Target, sporulation protein Spo0E from Bacillaceae: METLDRQISFHIEQDKDHLLAEIESSRQKMNLLARNQPLSSSEIVEISTYLDFLLNVYDQCRNKKAAAL

Starting antibody Fv: VH: QVQLVQSGAEVKKPGASVKVSCKASGYDFKADLINWVRQAPGQGLEWMGEILIFLNSTYYDEKFQGRVTMTRDTSISTAYMELSRLRSDDTAVYYCARENLASPTFMEYWGQGTTVTVSS VL: DIQMTQSPSFLSASVGDRVTITCRASQSISDYLAWYQQKPEKAPKRLIYKASTLQSGVPSRFSGSGSGTEFTLTISSLQPEDFATYYCQQKWYPTATFGQGTKLEIK

The predicted pose of the binder on its target:
Amino acid sequence: METLDRQISFHIEQDKDHLLAEIESSRQKMNLLARNQPLSSSEIVEISTYLDFLLNVYDQCRNKKAAAL
Amino acid sequence: QVQLVQSGAEVKKPGASVKVSCKASGYDFKADLINWVRQAPGQGLEWMGEILIFLNSTYYDEKFQGRVTMTRDTSISTAYMELSRLRSDDTAVYYCARENLASPTFMEYWGQGTTVTVSS
Amino acid sequence: DIQMTQSPSFLSASVGDRVTITCRASQSISDYLAWYQQKPEKAPKRLIYKASTLQSGVPSRFSGSGSGTEFTLTISSLQPEDFATYYCQQKWYPTATFGQGTKLEIK
Repeated sequence: METLDRQISFHIEQDKDHLLAEIESSRQKMNLLARNQPLSSSEIVEISTYLDFLLNVYDQCRNKKAAAL
Repeated sequence: QVQLVQSGAEVKKPGASVKVSCKASGYDFKADLINWVRQAPGQGLEWMGEILIFLNSTYYDEKFQGRVTMTRDTSISTAYMELSRLRSDDTAVYYCARENLASPTFMEYWGQGTTVTVSS
Repeated sequence: DIQMTQSPSFLSASVGDRVTITCRASQSISDYLAWYQQKPEKAPKRLIYKASTLQSGVPSRFSGSGSGTEFTLTISSLQPEDFATYYCQQKWYPTATFGQGTKLEIK
């Protein structure tokens, strides 16, 4: 994943709690889909790709905050 | 393929509100940063604000603060821009434009535009 | 708020010419600048982002340079299809304002 744009970083810094909630919501959706579909289904691949994106965004927010201190 | 399809032209009276829709297809909408940009007849581009879809996080240009609301419905991959207390100088073509943040190159696409005419 | 000033506002040039459009920011925006092309009755198209990175699918005759407050868009050999209005946009948060535009006409 590419380094986050300054605009994107601004939005995330304002609302980290919503990022965490979106991560949890996506994890729960993936688990629900996995009960009803093969793991190779396009819906599961899409939600898992999205979750990977969210986790990478979260990790970048932690590293940016640590660097600023 | 990637498309942003906007709602049809609108004719409004001063004081009314307008809500323009922008439906995305072909990519993961949740990872979008959606910008709203307008262009009055014969004029330049004017940035109105943006919404980061997965966070439902918005930022508006000061000029529109208090009159614009940007929202989204992820279940139908649609973003919305609502402009209230319309004036004649709000007559413009309104565009949605996206960057998809999950794409390696931050791909950008524009909707076809929505003409909003405000006249008495 | 950050003001973006383009020059020239209007430019007439011949096919094959090298064309340069300048954009100046009222404060430093590092390399947080994009260039757009808009043809009549069409939506804008991003040509360049991060001041100098060419958008995929954009012809290599387009290039961008600059950092801080002064930026340029260059078309190395003007083609008939390059008739359009060009805009710069600052992407230095919190706003993302556009320059006033440069109308390029082919002689």

The site comprised the target's N-terminal loop, M1 to D5, and helical residues from R6 to E22 and from T49 to K64. Numbering is sequential along each chain; binder residues are marked VH or VL, and unmarked residues are the target's. None of these binders was made or assayed, and all structures and outcomes are predictions.

Trial 1 scored VH L52->V / VL W92->Y. Predicted verdict: neutral. The edits shortened an aliphatic side chain in CDR-H2 and put a smaller aromatic ring in CDR-L3. Neither the start nor the variant could be placed reliably on the target, so no contacts could be compared. The start was retained.

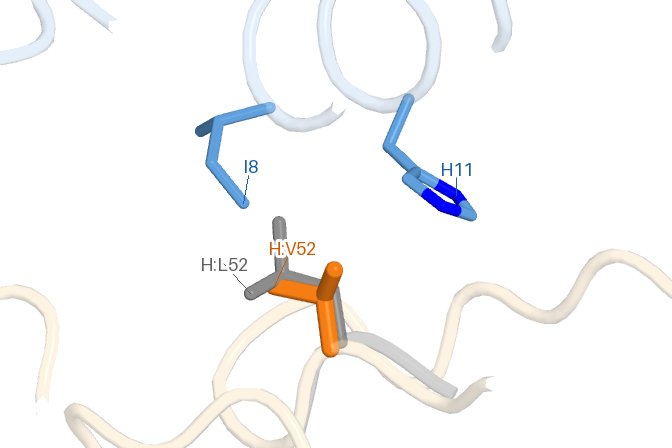
VH L52->V near I8 and H11, with the old side chain gray, the new one orange and target residues blue. Throughout, dashed lines are the polar contacts of just the one model drawn; the text goes by what most predictions agree on, which may be fewer bonds.

In trial 2, predicted affinity for the VH P104->I / VL Y32->R variant went down. CDR-H3 lost a rigid proline, and CDR-L1 traded an aromatic ring for a positive charge. With both poses uncertain, contacts could not explain the decline, and the pair was dropped.

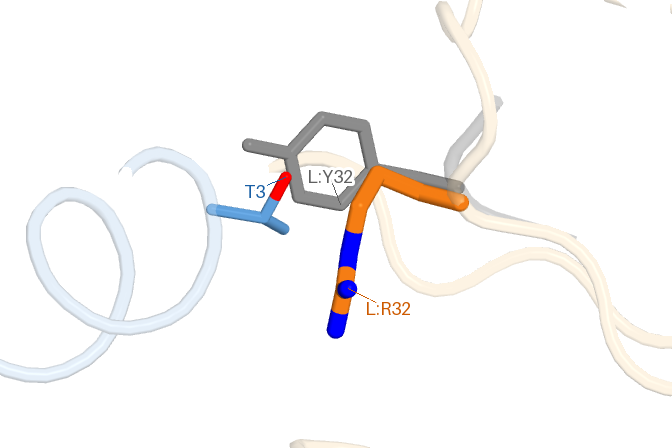
VL Y32->R near T3, with the old binder laid onto the new pose.

Trial 3's annotation for VL Y93->F: predicted affinity-neutral. Removing the hydroxyl from this CDR-L3 ring left the binding geometry unresolved, and the start remained the best design so far.

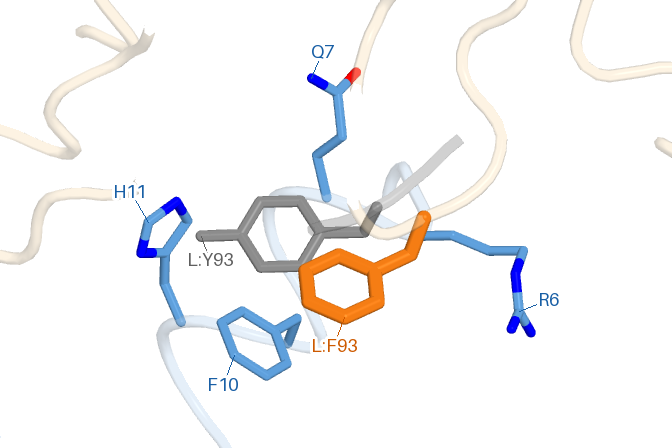
VL Y93->F beside R6, Q7, F10 and H11.

With VH D28->L in place in trial 4, the target was predicted to be engaged far better than by the start. A well-defined pose emerged, with the CDR-H1 leucine resting against T49 and Y50. A threonine methyl and an aromatic ring probably suited leucine better than aspartate, whose charge is costly to shield from water. The edit was carried forward.

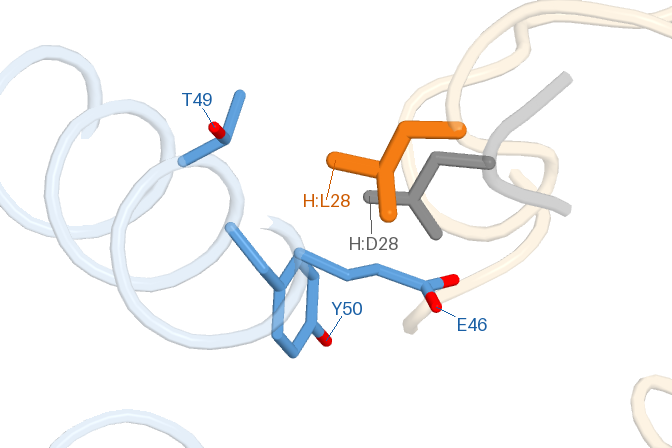
VH D28->L beside E46, T49 and Y50.

Computationally, the trial 5 binder carrying VH L52->E bound much less favorably than the best design so far. The CDR-H2 leucine had packed against H11. The glutamate, in a different pose, lay against target L55 and close to the like charge of D59. The earlier arrangement apparently had no place for an acid at this packing position, and leucine stayed.

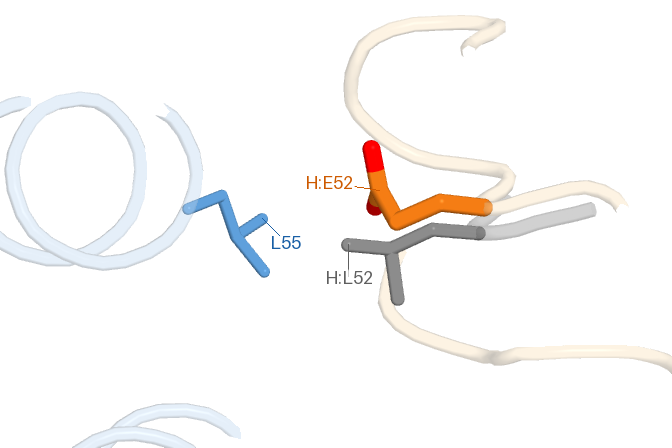
VH L52->E near target L55, with the old binder overlaid on the new pose.

Per the model, binding after VH L55->Y / VH A102->F in trial 6 moved sharply downward. VH L55 had packed on I12 and H18, with a backbone hydrogen bond to H18, while VH A102 in CDR-H3 had touched F53. The variant had no dependable pose. The larger rings may have crowded these contacts, though neither was tried alone. Both were discarded.

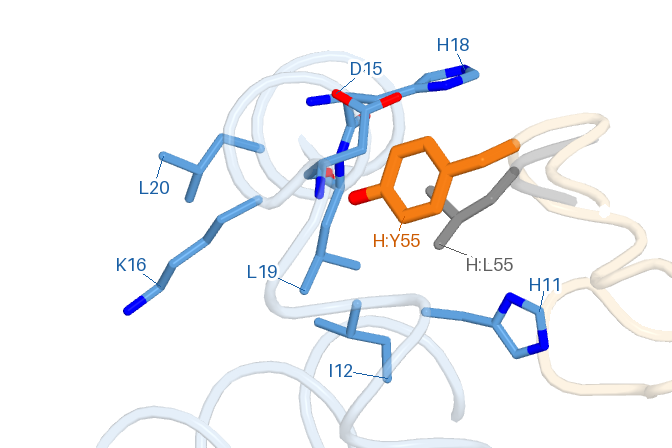
VH L55->Y near I12, D15, H18 and L19, with the variant laid onto the earlier pose.

Trial 7 scored VH S57->H / VL K91->Y. Predicted verdict: a large loss. The small CDR-H2 serine had hydrogen-bonded to H11 and packed against it, and the CDR-L3 lysine had grazed D5, R6 and Q7. Placement became uncertain, perhaps because a ring did not fit at one or both positions. Neither edit was kept.

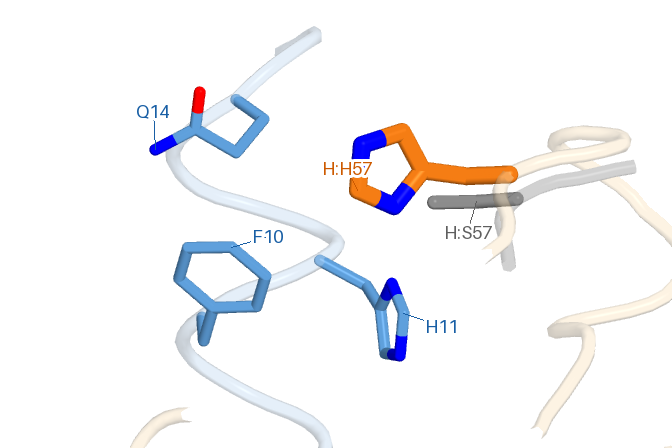
VH S57->H beside F10, H11 and Q14.

In trial 8, predicted affinity for the VH E50->Y / VH L55->S variant fell steeply. The glutamate had packed against and hydrogen-bonded to Q7 and H11, and the leucine had covered I12 and H18. Adding bulk at one CDR-H2 position while removing nonpolar surface at another left no credible pose, and the pair was set aside.

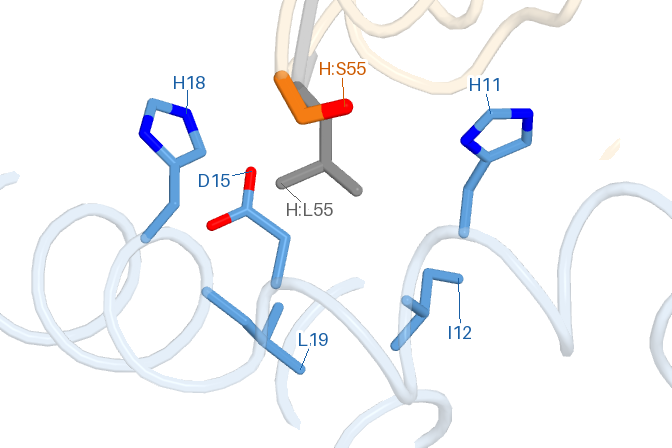
VH L55->S beside H11, I12, D15, H18 and L19.

Trial 9's annotation for VH L55->S alone: predicted to be strongly affinity-reducing. Serine held no lasting contact where leucine had met I12 and H18. The pose shifted, costing VL W92 its backbone hydrogen bond to R6 and VL P94 its packing on F10. The leucine, which was retained, therefore seemed to help seat both chains. Its replacement could by itself account for trial 8, leaving the effect of VH E50->Y unknown.

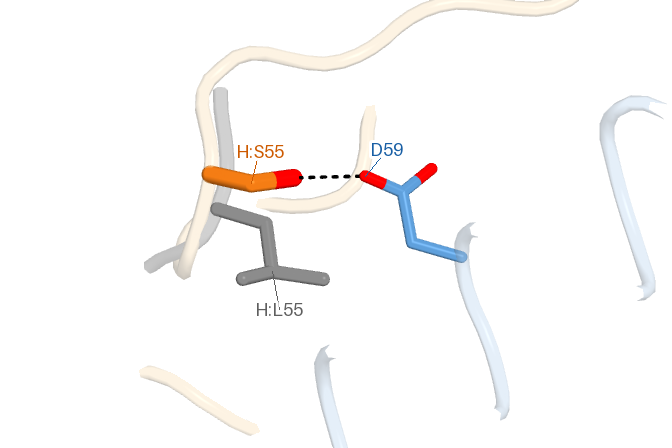
VH L55->S near D59, with the old binder superposed on the new pose.

With VH S57->P / VH Y59->L in place in trial 10, modelled engagement was far worse than for the best design so far. Serine had bonded to H11 and tyrosine had packed on F10; the variant could not be placed with confidence. Proline lacks a hydrogen-bond donor and restricts the backbone, while leucine lacks the flat ring, so either might have unsettled CDR-H2. Both were rejected.

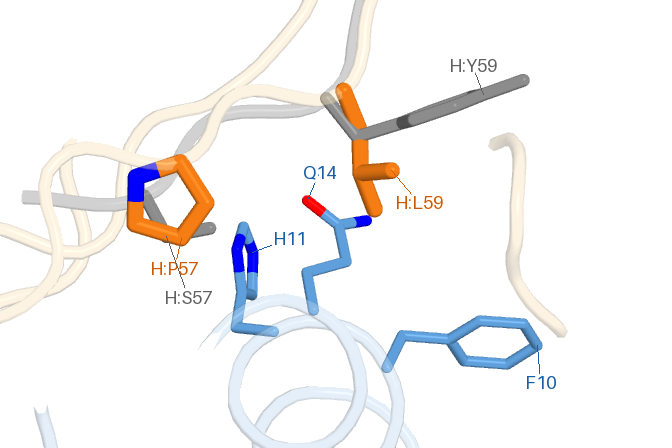
VH S57->P / VH Y59->L beside F10, H11 and Q14.

Computationally, the trial 11 binder carrying VH F106->R / VL Y93->S bound more favorably than the best design so far. The CDR-H3 phenylalanine had lacked a consistent target partner, whereas arginine packed on E2 and formed a salt bridge with D5, a plausible match for this acidic loop. VL Y93 had only brushed Q7, and the serine made a backbone hydrogen bond to it.

Elsewhere, VH L52 gained packing on I8, VH S57 gained a backbone hydrogen bond to H11 and a hydrogen bond to Q14, and VH E50 lost its bond to Q7. Both edits were carried forward, their contributions unseparated.

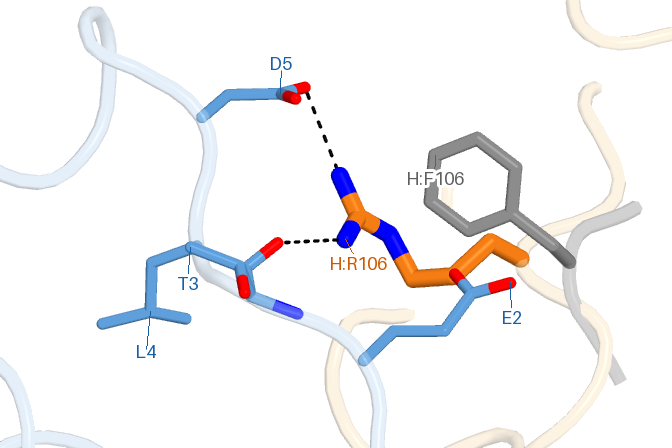
VH F106->R beside E2, T3, L4 and D5.

Per the model, binding after VH Y59->E / VH R106->Y in trial 12 moved far downward. VH Y59 had packed on F10, H11 and Q14 and hydrogen-bonded to the F10 backbone, while VH R106 had paired with D5. In a shifted pose, the new glutamate met R62 and the new tyrosine met R27. VH L52 also lost I8, and VH S57 lost Q14. Giving up the aromatic packing, the salt bridge or both probably displaced the binder. The edits were dropped.

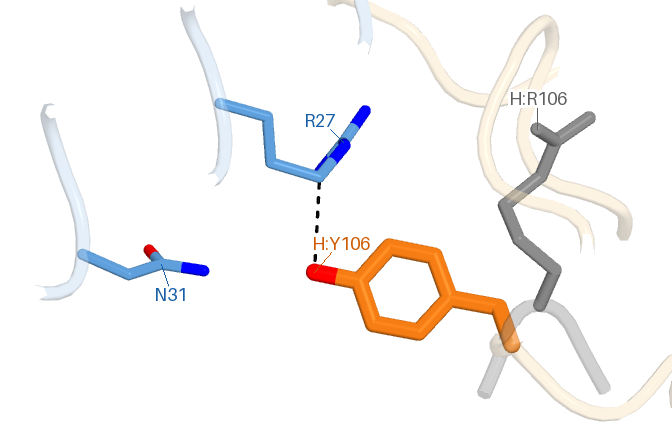
VH R106->Y near R27 and N31, with the old binder laid onto the new pose.

Trial 13 scored VH A31->Y / VH E50->T. Predicted verdict: gain. Alanine in CDR-H1 had reached only F53, while tyrosine spanned Y50 and F53. Threonine merely skimmed Q7 and I8, where glutamate had packed on Q7 and bonded to H11. New packing joined VH L52 to I12, VH L101 to L4 and VL Y32 to D5, although VH L28 lost E46 and Y50, and VH F54 lost L19. Broader aromatic contact or the removal of an interface charge may have helped. The pair entered the best design so far.

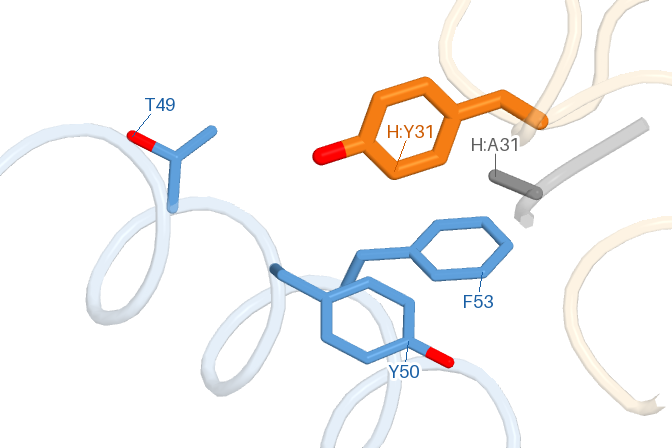
VH A31->Y beside T49, Y50 and F53.

In trial 14, predicted affinity for the VL W92->Y variant stayed about the same. Both rings packed on R6, and the backbone-to-backbone hydrogen bond with Q7 persisted. The smaller aromatic seemed sufficient, consistent with trial 1, but tryptophan was kept.

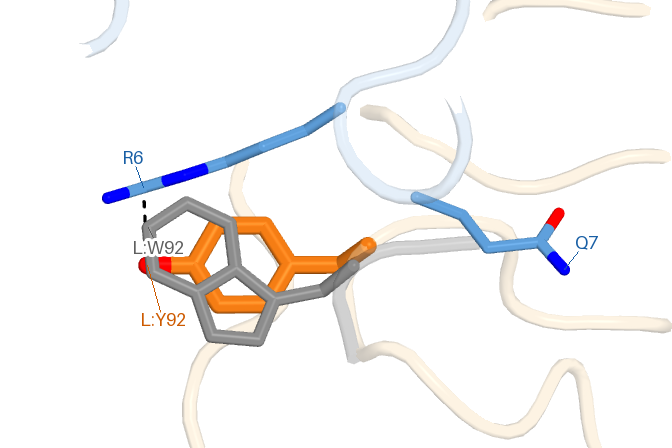
VL W92->Y beside R6 and Q7.

Trial 15's annotation for VH P104->H: affinity-neutral by prediction. Proline had lightly touched E2, and histidine made similarly faint contact with M1 and E2. VH L55 gained packing on L19 and VH A102 on F53, while VH L101 lost L4. The position appeared peripheral, and proline stayed.

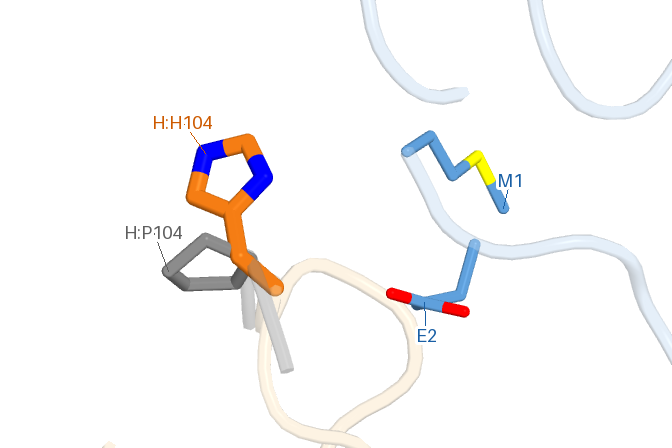
VH P104->H beside M1 and E2.

With VH Y31->L / VL Y49->D in place in trial 16, predicted engagement was much poorer than for the best design so far. Leucine still packed on Y50 and F53. The VL framework tyrosine had grazed E2, but aspartate found no stable partner. As the pose shifted, VH L52 lost I12, VH Y59 lost H11 and VL Y32 lost D5, despite new packing of VH L28 on Y50, VH F54 on L19 and VH L55 on I12. An acid near the acidic N-terminus may have been unfavorable, though the loss of either ring could also have mattered. Neither edit was adopted.

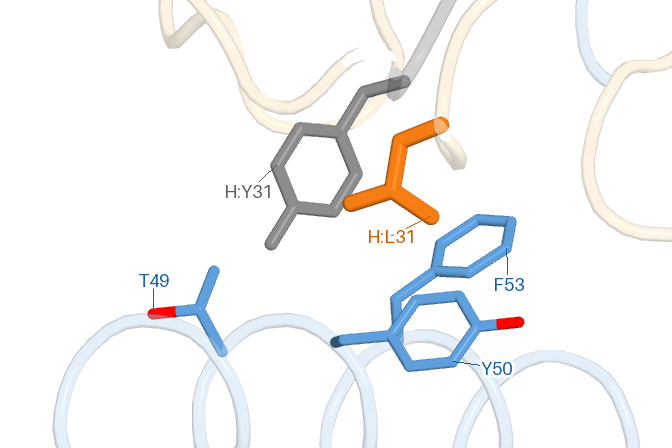
VH Y31->L beside T49, Y50 and F53.

Computationally, the trial 17 binder carrying VL K91->N bound comparably to the best design so far. Asparagine preserved the packing on D5 and the main-chain hydrogen bonds with R6 and Q7, suggesting that the backbone mattered more here than the charge. VH E99 no longer sat near the like-charged D5, yet no net benefit appeared, and lysine remained.

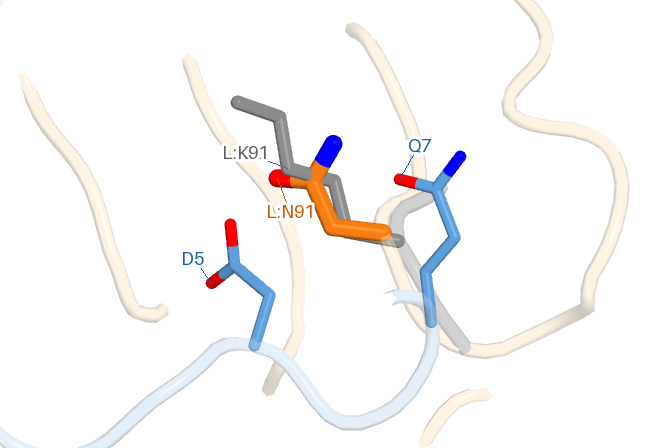
VL K91->N beside D5 and Q7.

The overall best was the trial 13 design, predicted to bind far better than the start. It carried VH D28->L / VH A31->Y / VH E50->T / VH F106->R / VL Y93->S.

Final sequence: VH: QVQLVQSGAEVKKPGASVKVSCKASGYLFKYDLINWVRQAPGQGLEWMGTILIFLNSTYYDEKFQGRVTMTRDTSISTAYMELSRLRSDDTAVYYCARENLASPTRMEYWGQGTTVTVSS VL: DIQMTQSPSFLSASVGDRVTITCRASQSISDYLAWYQQKPEKAPKRLIYKASTLQSGVPSRFSGSGSGTEFTLTISSLQPEDFATYYCQQKWSPTATFGQGTKLEIK

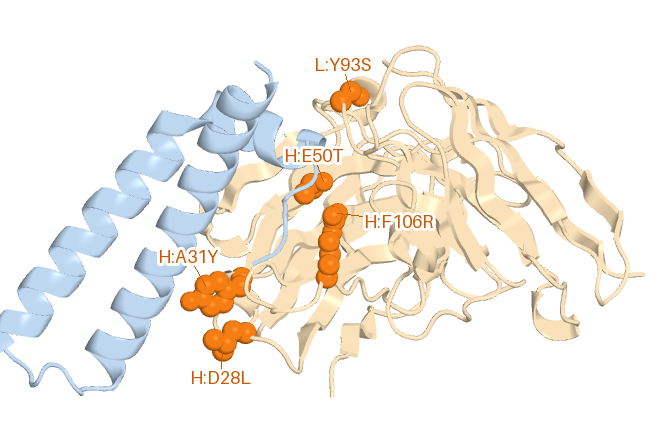
The final complex, with the target pale blue, the binder pale orange and side chains that differ from the start as orange spheres.

The predictions favored nonpolar and aromatic side chains against the Y50 and F53 patch. VH Y31 and VH F54 covered both rings, the latter also reaching target L54 and V57, and VH L101 bridged F53 and L4. Leucine was strongly preferred to aspartate at VH 28, although it was not among the final contacts. Along the helix from I8 to E22, the favored design placed leucines at VH 33, 52 and 55, a small hydrogen-bonding serine at VH 57 and an aromatic ring at VH 59. Near the N-terminus, it paired a positive VH R106 with D5, set VL Y32 against D5 and R6, and held R6 and Q7 through the backbone of VL 91 and 92, where asparagine and tyrosine, respectively, were tolerated.

The predictions most clearly disfavored an acid at VH 52 and a small polar residue at VH 55. On the weaker evidence of paired edits, they also argued against bulky rings at VH 55, 57 and 102, proline at VH 57, an acid at VL 49, and replacing VH Y31, VH Y59 or VH R106.